Shaping a nanobody against a bacterial DUF4160 protein

A site built from both helix and loop poses a mixed chemical problem. This one, on a bacterial DUF4160 domain-containing protein, has aromatic, aliphatic and basic side chains in its helices, beside a loop containing glycines and acidic residues. A nanobody has to suit these different surfaces at once.

Target sequence: MPTVARDGEFRFIVHTDELPFEPPHVHVRFGGQEVRIELEGGTFMDEPPSGKYRAILEAYARHAKEIRATWARIHESIKGGEVER

Starting nanobody: QVQLQESGGGLVQAGGSLRLSCAASGIPVFGNILAWYRQTPGKQRERIAIINAIGETTYVDSVKGRFTISRDDAKNTMYLQMNSLIPEDTAVYYCNLIHRIRGKSREFWGRGTQVTVSS

Predicted structure:
Amino acid sequence: MPTVARDGEFRFIVHTDELPFEPPHVHVRFGGQEVRIELEGGTFMDEPPSGKYRAILEAYARHAKEIRATWARIHESIKGGEVER
Amino acid sequence: QVQLQESGGGLVQAGGSLRLSCAASGIPVFGNILAWYRQTPGKQRERIAIINAIGETTYVDSVKGRFTISRDDAKNTMYLQMNSLIPEDTAVYYCNLIHRIRGKSREFWGRGTQVTVSS
């Protein structure tokens, strides 16, 4: 899955295979770990390590527009192809 | 325990301004979804402004351009700057915090503060 943005130790990755009942989200990889952030609200879908909460959210905030645009483009293509919901 | 306390309400003339505050304790405002609601007697509470976990804001049309929601993470406080007030803004104003993680949500409310706009 392509990296959409990098910010220090954090890599933001948009997946094509999201479950239909989950909100739109982005994957954040760092130090062998991965958590998901819901795009619109900015809330965590997985609990981040203690001490990384603020850093991850601030990094997401800096790239949110780009990440959301990439998510929409990828999932619009999938929806237009009628591959998954 | 989590508490939200509004302040800054009162009586103001039409065209005037007020700033409401919502001081939070027991939970940070940072990383949570915060909102202002208002309610007039006999009506349902209306959500009028939201600030999401990363600081992005959304407003209902009736207050857009006149009201500004903000937060100060260091003071653990949310604000509503209310400008160009009209009598229709008269209501009890409530602060609201939603803490959402791992698909679970907990919702907290303040006790409310009265705003009265005289013509």
């Amino acid at each position: 899955m392509p990296t959409v943005a990098r910010d220090g130790e954090f890599r933001f990755i948009v997946h094509t295979d999201e479950l239909p009942f989950e909100p739109p989200h982005v994957h954040v990889r760092f130090g062998g770990q991965e958590v998901r952030i819901e795009l619109e609200g900015g809330t965590f879908m997985d609990e981040p390590p203690s001490g990384k909460y603020r850093a991850i959210l601030e990094a997401y905030a800096r790239h949110a527009k780009e990440i959301r645009a990439t998510w929409a483009r990828i999932h619009e293509s999938i929806k237009g192809g009628e591959v998954e919901r | 325990q989590v508490q939200l306390q509004e302040s800054g309400g009162g009586l103001v003339q039409a065209g005037g301004s007020l700033r409401l505050s919502c001081a939070a304790s027991g939970i940070p405002v940072f990383g949570n979804i915060l909102a202002w609601y208002r309610q007039t007697p006999g009506k349902q509470r209306e959500r009028i402004a939201i600030i999401n976990a990363i600081g992005e804001t959304t407003y209902v049309d009736s207050v857009k351009g006149r009201f500004t929601i903000s937060r100060d993470d260091a003071k653990n406080t949310m604000y509503l700057q209310m400008n160009s007030l009209i009598p229709e803004d008269t209501a009890v104003y409530y602060c609201n915090l939603i803490h959402r993680i791992r698909g679970k949500s907990r919702e907290f409310w303040g006790r409310g503060t009265q705003v009265t706009v005289s013509s």

All structures and binding effects here come from computation, not experiment. Residues are numbered sequentially along each chain, not by an antibody scheme. Each round makes substitutions in the best design so far and is judged against it, and only improvements are carried forward.

Problem 1. E56Y replaces a CDR2 glutamate that forms a salt bridge with target R68. Should it be considered a downgrade?

Solution. Yes, a large predicted downgrade. The tyrosine lies against target A64 and R68 and hydrogen-bonds to the backbone of K65, but these contacts apparently cannot make up for the lost charge pair.

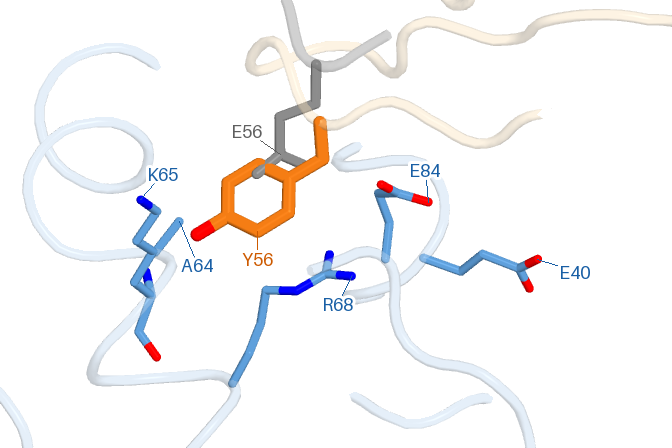
E56Y near target A64, K65 and R68, with the old side chain gray, the new one orange and target residues blue. Here and below, any dashes link polar atoms that lie close in one sampled model; the text counts only contacts that most of the models share.

Problem 2. F30E changes a CDR1 ring resting on target R54 and L57. R102L changes a CDR3 arginine that pairs with target E47 and bonds backbone to backbone with F44. Would dropping this variant mean missing a better binder?

Solution. No, drop it; predicted binding declines. E30 forms a salt bridge with target R54 but leaves L57, while L102 touches only target D46. Binder I101 also loses target E47. Either substitution could be responsible.

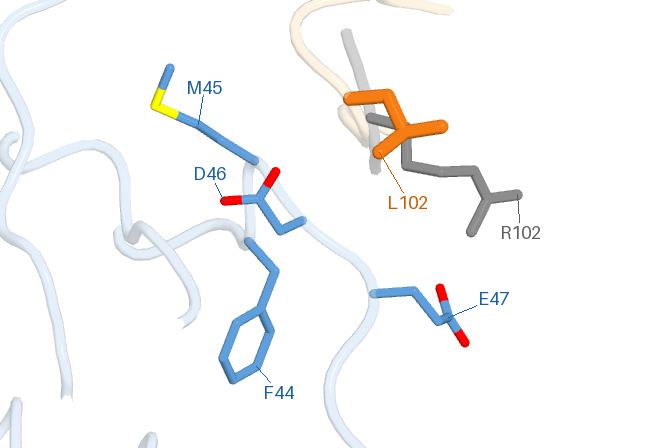
R102L beside target F44, M45, D46 and E47.

Problem 3. F30M replaces that same ring, and I54T replaces a CDR2 isoleucine seated against target Y60 and A61. Is the pair likely to harm binding?

Solution. Yes, severe harm is predicted, and the nanobody has no reliable placement on the target. Losing a ring while adding a hydroxyl may weaken nonpolar contact with the helix, though the effects cannot be separated.

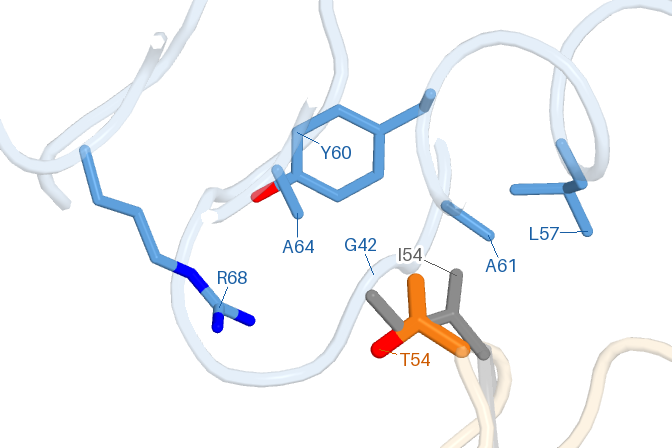
I54T, laid onto the earlier design's pose, near target L57, Y60 and A61.

Problem 4. I54V alone shortens the side chain facing target Y60 and A61. What is the predicted consequence for binding?

Solution. Decline. Valine reaches the same residues but, being a carbon smaller, probably fills the space less well. A new salt bridge from binder R100 to target E38 does not rescue it.

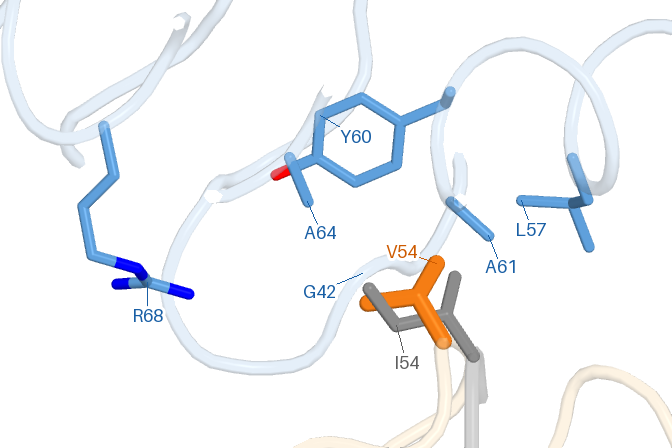
I54V facing target L57, Y60 and A61.

Problem 5. N52S alters a CDR2 asparagine that hydrogen-bonds to the backbone of target E40 and touches G41. Is this a downgrade?

Solution. Yes, a predicted downgrade. Serine stays against target G41 but loses the hydrogen bond, plausibly because it is too short. Binder R100 again pairs with target E38.

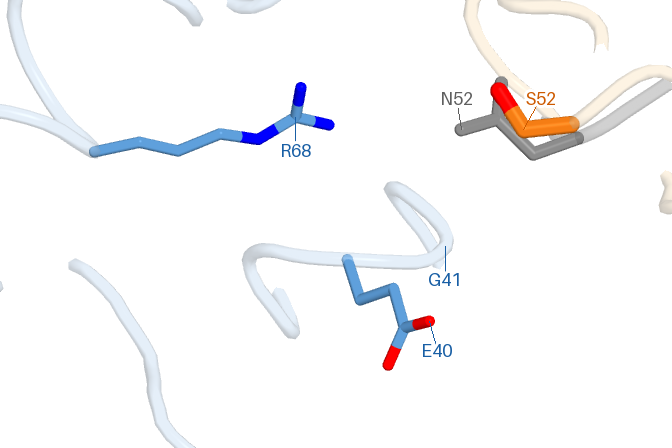
N52S near target E40, G41 and R68.

Problem 6. R102K swaps the arginine that engages target E47 and the F44 backbone for another cation. Would discarding it cost us a better binder?

Solution. No, it is predicted to bind about the same. Lysine keeps the backbone bond and touches target D46, but loses the salt bridge, which therefore seems dispensable.

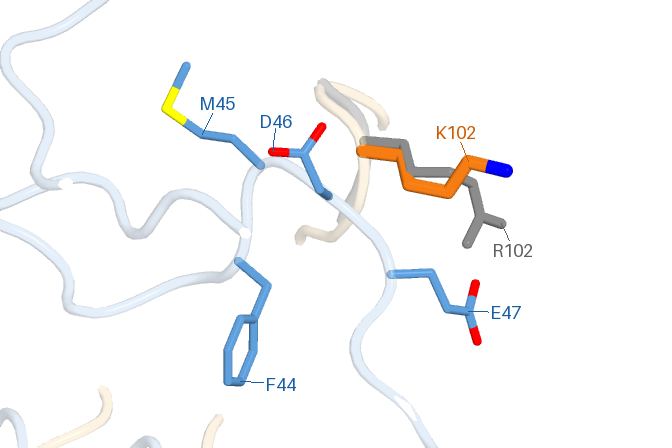
R102K alongside target F44, D46 and E47.

Problem 7. I101L changes a CDR3 residue touching target E47, while R102N replaces the arginine bonded to target F44 and E47. Is this likely to be harmful?

Solution. No, it is predicted to be beneficial, and both substitutions are carried forward. L101 contacts target F44 as well as E47. N102 bonds backbone to backbone with target M45 and also hydrogen-bonds to the E47 backbone. CDR3 may now follow the target loop more closely, but neither substitution can be credited alone.

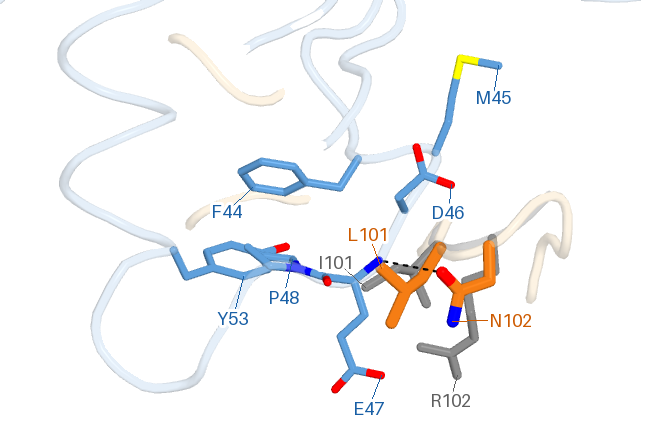
I101L and R102N with target F44, M45, D46 and E47.

Problem 8. A53K enlarges a CDR2 alanine that touches target G42 and shares a backbone hydrogen bond with G41. R100K changes a CDR3 residue lying on target T43. What verdict describes the predicted effect?

Solution. Decline, and a steep one. K53 gives up the glycines for target T43, which binder I33 no longer touches and K100 only grazes. Binder N102 trades its bonds to target M45 and E47 for F44. Lysine may be too bulky at 53, although R100K could contribute.

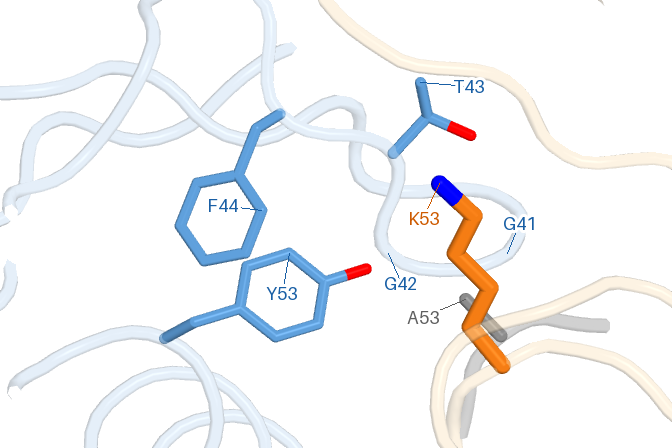
A53K near target G41, G42 and T43.

Problem 9. F30K replaces the ring that now contacts target Y53, R54 and L57. Is it a downgrade from the best design so far?

Solution. Yes, a large predicted downgrade, with no convincing bound arrangement. A flexible cation is probably a poor match for nonpolar surface next to positively charged target R54.

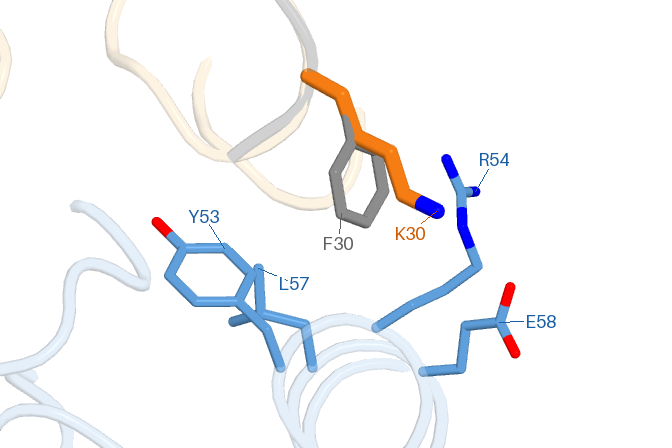
F30K, laid onto the earlier design's pose, near target Y53, R54 and L57.

Problem 10. R100M removes the charge from the side chain lying on target T43. Would leaving it out mean overlooking a better binder?

Solution. No, modelled binding is about the same. Methionine also rests on target T43, suggesting that this contact needs no positive charge.

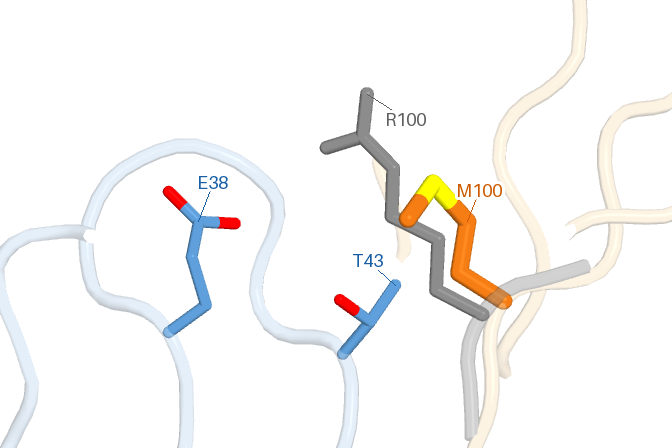
R100M with target E38 and T43.

Problem 11. I54V again trims the residue facing target Y60 and A61, now in the design carrying L101 and N102. Is harm likely?

Solution. Yes, it is predicted to be harmful. Valine keeps those neighbors, but CDR3 shifts: L101 leaves target F44, N102 moves its backbone bond from target M45 to F44, and R100 pairs with target E38. The repeated decline suggests that isoleucine's extra carbon matters.

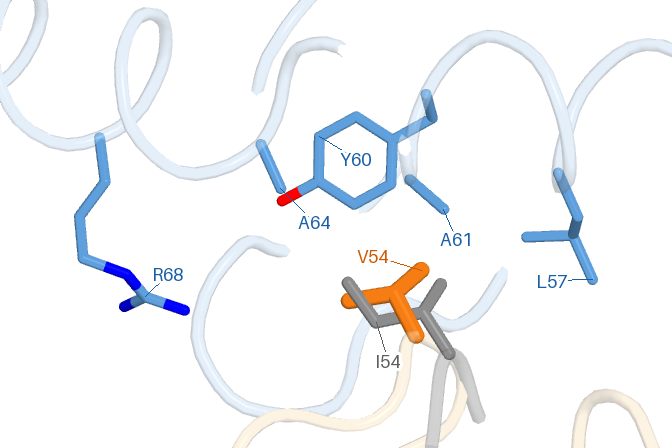
I54V near target Y60, A61 and A64.

Problem 12. F30W enlarges the ring against target Y53, R54 and L57. What change in binding is expected?

Solution. None. Tryptophan meets the same residues, and binder I54 gains contact with target L57. The surface seems to accept a larger ring without rewarding it, so F30 stays.

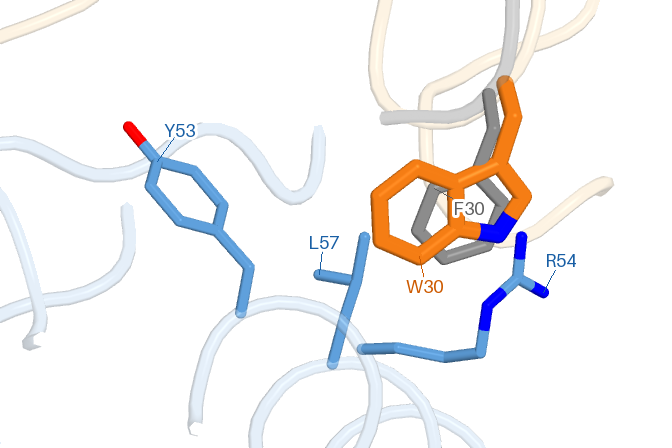
F30W against target Y53, R54 and L57.

Problem 13. F30Y adds a hydroxyl to that ring, and R100L puts a branched side chain in place of the arginine on target T43. Should this count as a downgrade?

Solution. Yes, a predicted downgrade. Y30 keeps target R54 and L57 but loses Y53. L100 still touches target T43, while its neighbor L101 loses target F44 and E47. Either the hydroxyl or the branching might disturb the fit.

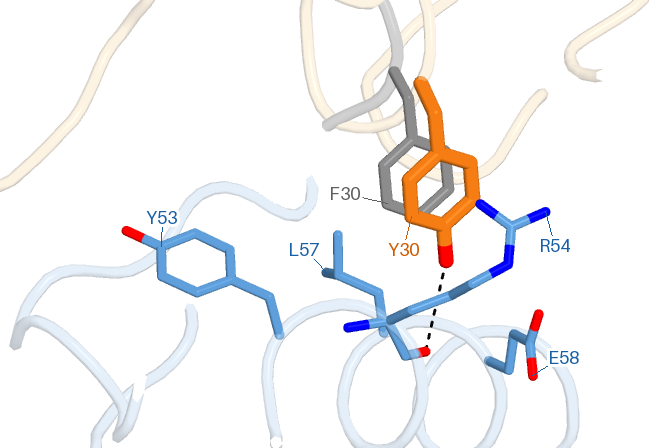
F30Y beside target Y53, R54 and L57.

Problem 14. N52Y replaces the asparagine at target E40 and G41, and L101Y replaces the leucine against target F44 and E47. Would dropping the pair forfeit a better binder?

Solution. No, drop it; predicted binding falls sharply. No trustworthy pose emerges, so contacts cannot explain the result, though either new ring might crowd the target loop.

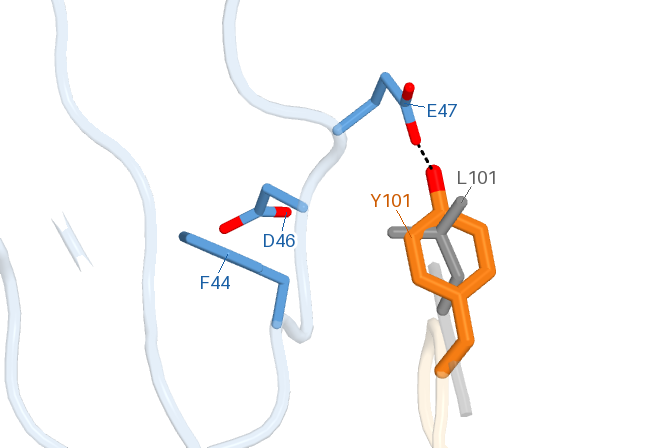
L101Y with target F44, D46 and E47.

Problem 15. N52S and L101T put small polar residues at those same positions, facing target E40 and G41, and F44 and E47, respectively. Are they likely to hurt binding?

Solution. Yes, the predicted harm is large, and the complex is again uncertain. N52S was unfavorable alone, and threonine may compound that by offering less nonpolar surface than leucine.

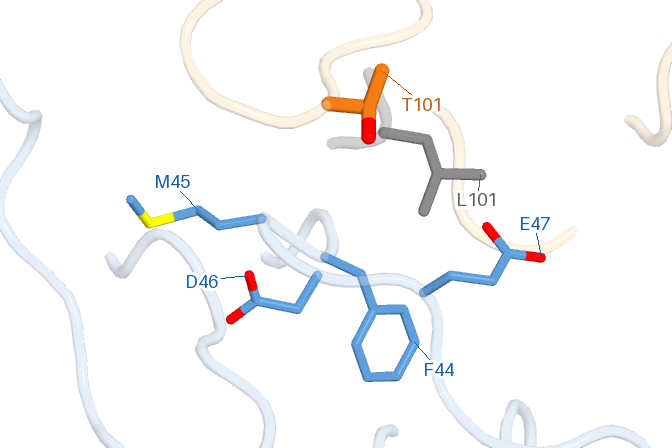
L101T near target F44, M45 and E47.

Problem 16. G31P replaces a CDR1 glycine that only brushes target T43, Y53 and L57. What is the predicted consequence?

Solution. Improvement, and G31P is carried forward. Proline sits against target Y53 and L57. Binder I54 also reaches target L57, and N102 adds a backbone bond with target F44. Proline probably supplies nonpolar surface and may also stiffen CDR1 in a useful shape.

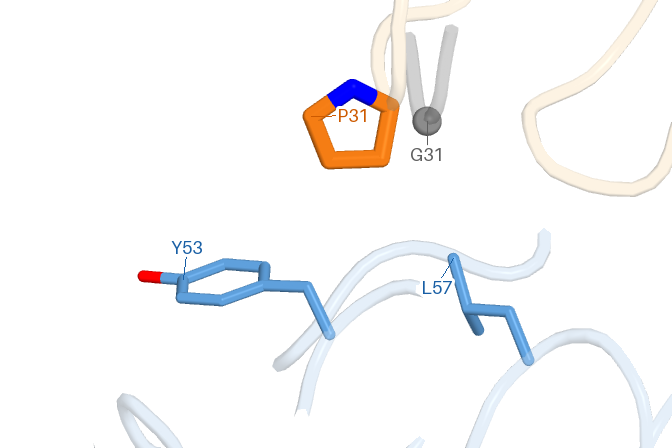
G31P beside target Y53 and L57.

Problem 17. N102V replaces the asparagine bonded to the backbone of target F44, M45 and E47, and G103S changes a CDR3 glycine that grazes target M45. Is this a downgrade?

Solution. Yes, a predicted downgrade. V102 keeps the bond to target F44 and touches D46 and E47, but the other hydrogen bonds vanish. S103 finds no lasting partner. The cost may lie in those lost bonds or in giving up glycine's flexibility.

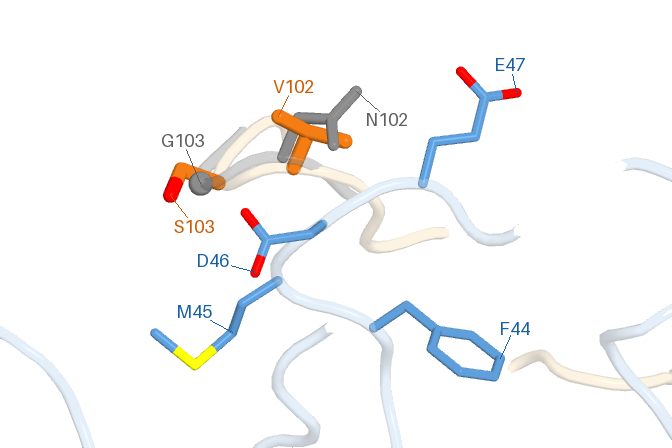
N102V and G103S with target F44, M45, D46 and E47.

The best design overall carries G31P, I101L and R102N. It is predicted to bind far better than the start, with a confidently modelled interface.

Final nanobody: QVQLQESGGGLVQAGGSLRLSCAASGIPVFPNILAWYRQTPGKQRERIAIINAIGETTYVDSVKGRFTISRDDAKNTMYLQMNSLIPEDTAVYYCNLIHRLNGKSREFWGRGTQVTVSS

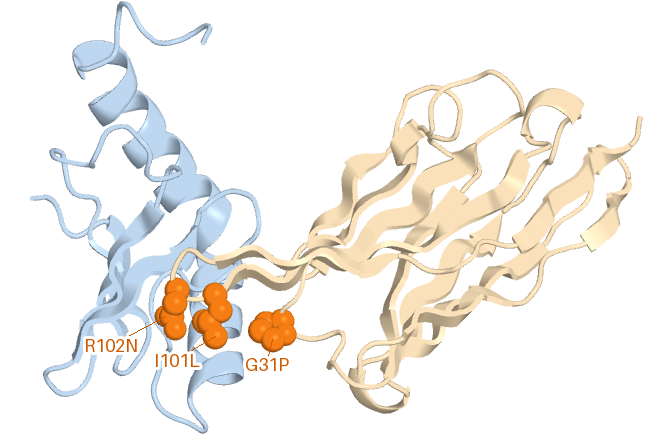
The final complex, with the target pale blue, the binder pale orange and the side chains changed by G31P, I101L and R102N as orange spheres.

Against the helical surface of target Y53, R54, L57, Y60 and A61, the predictions favor nonpolar binder side chains: phenylalanine or tryptophan at 30, proline at 31 and isoleucine at 54. Nearby, they favor binder E56 paired with target R68. Framework D73 also pairs with target R54 in the final model, though no round tests it.

Along the target loop, the predictions favor hydrogen bonds to the backbone: binder N52 and A53 with target E40 and G41, and binder N102 with target F44, M45 and E47. N102 is favored together with leucine at 101, while binder position 100 can cover target T43 with either arginine or methionine.

The predictions argue against lysine at binder position 30, shortening N52 or I54, and trading the charge of E56 for tyrosine. Bulk at 52 or 53, tyrosine or threonine at 101, and leucine or valine at 102 also look unfavorable, though that evidence comes only from paired substitutions.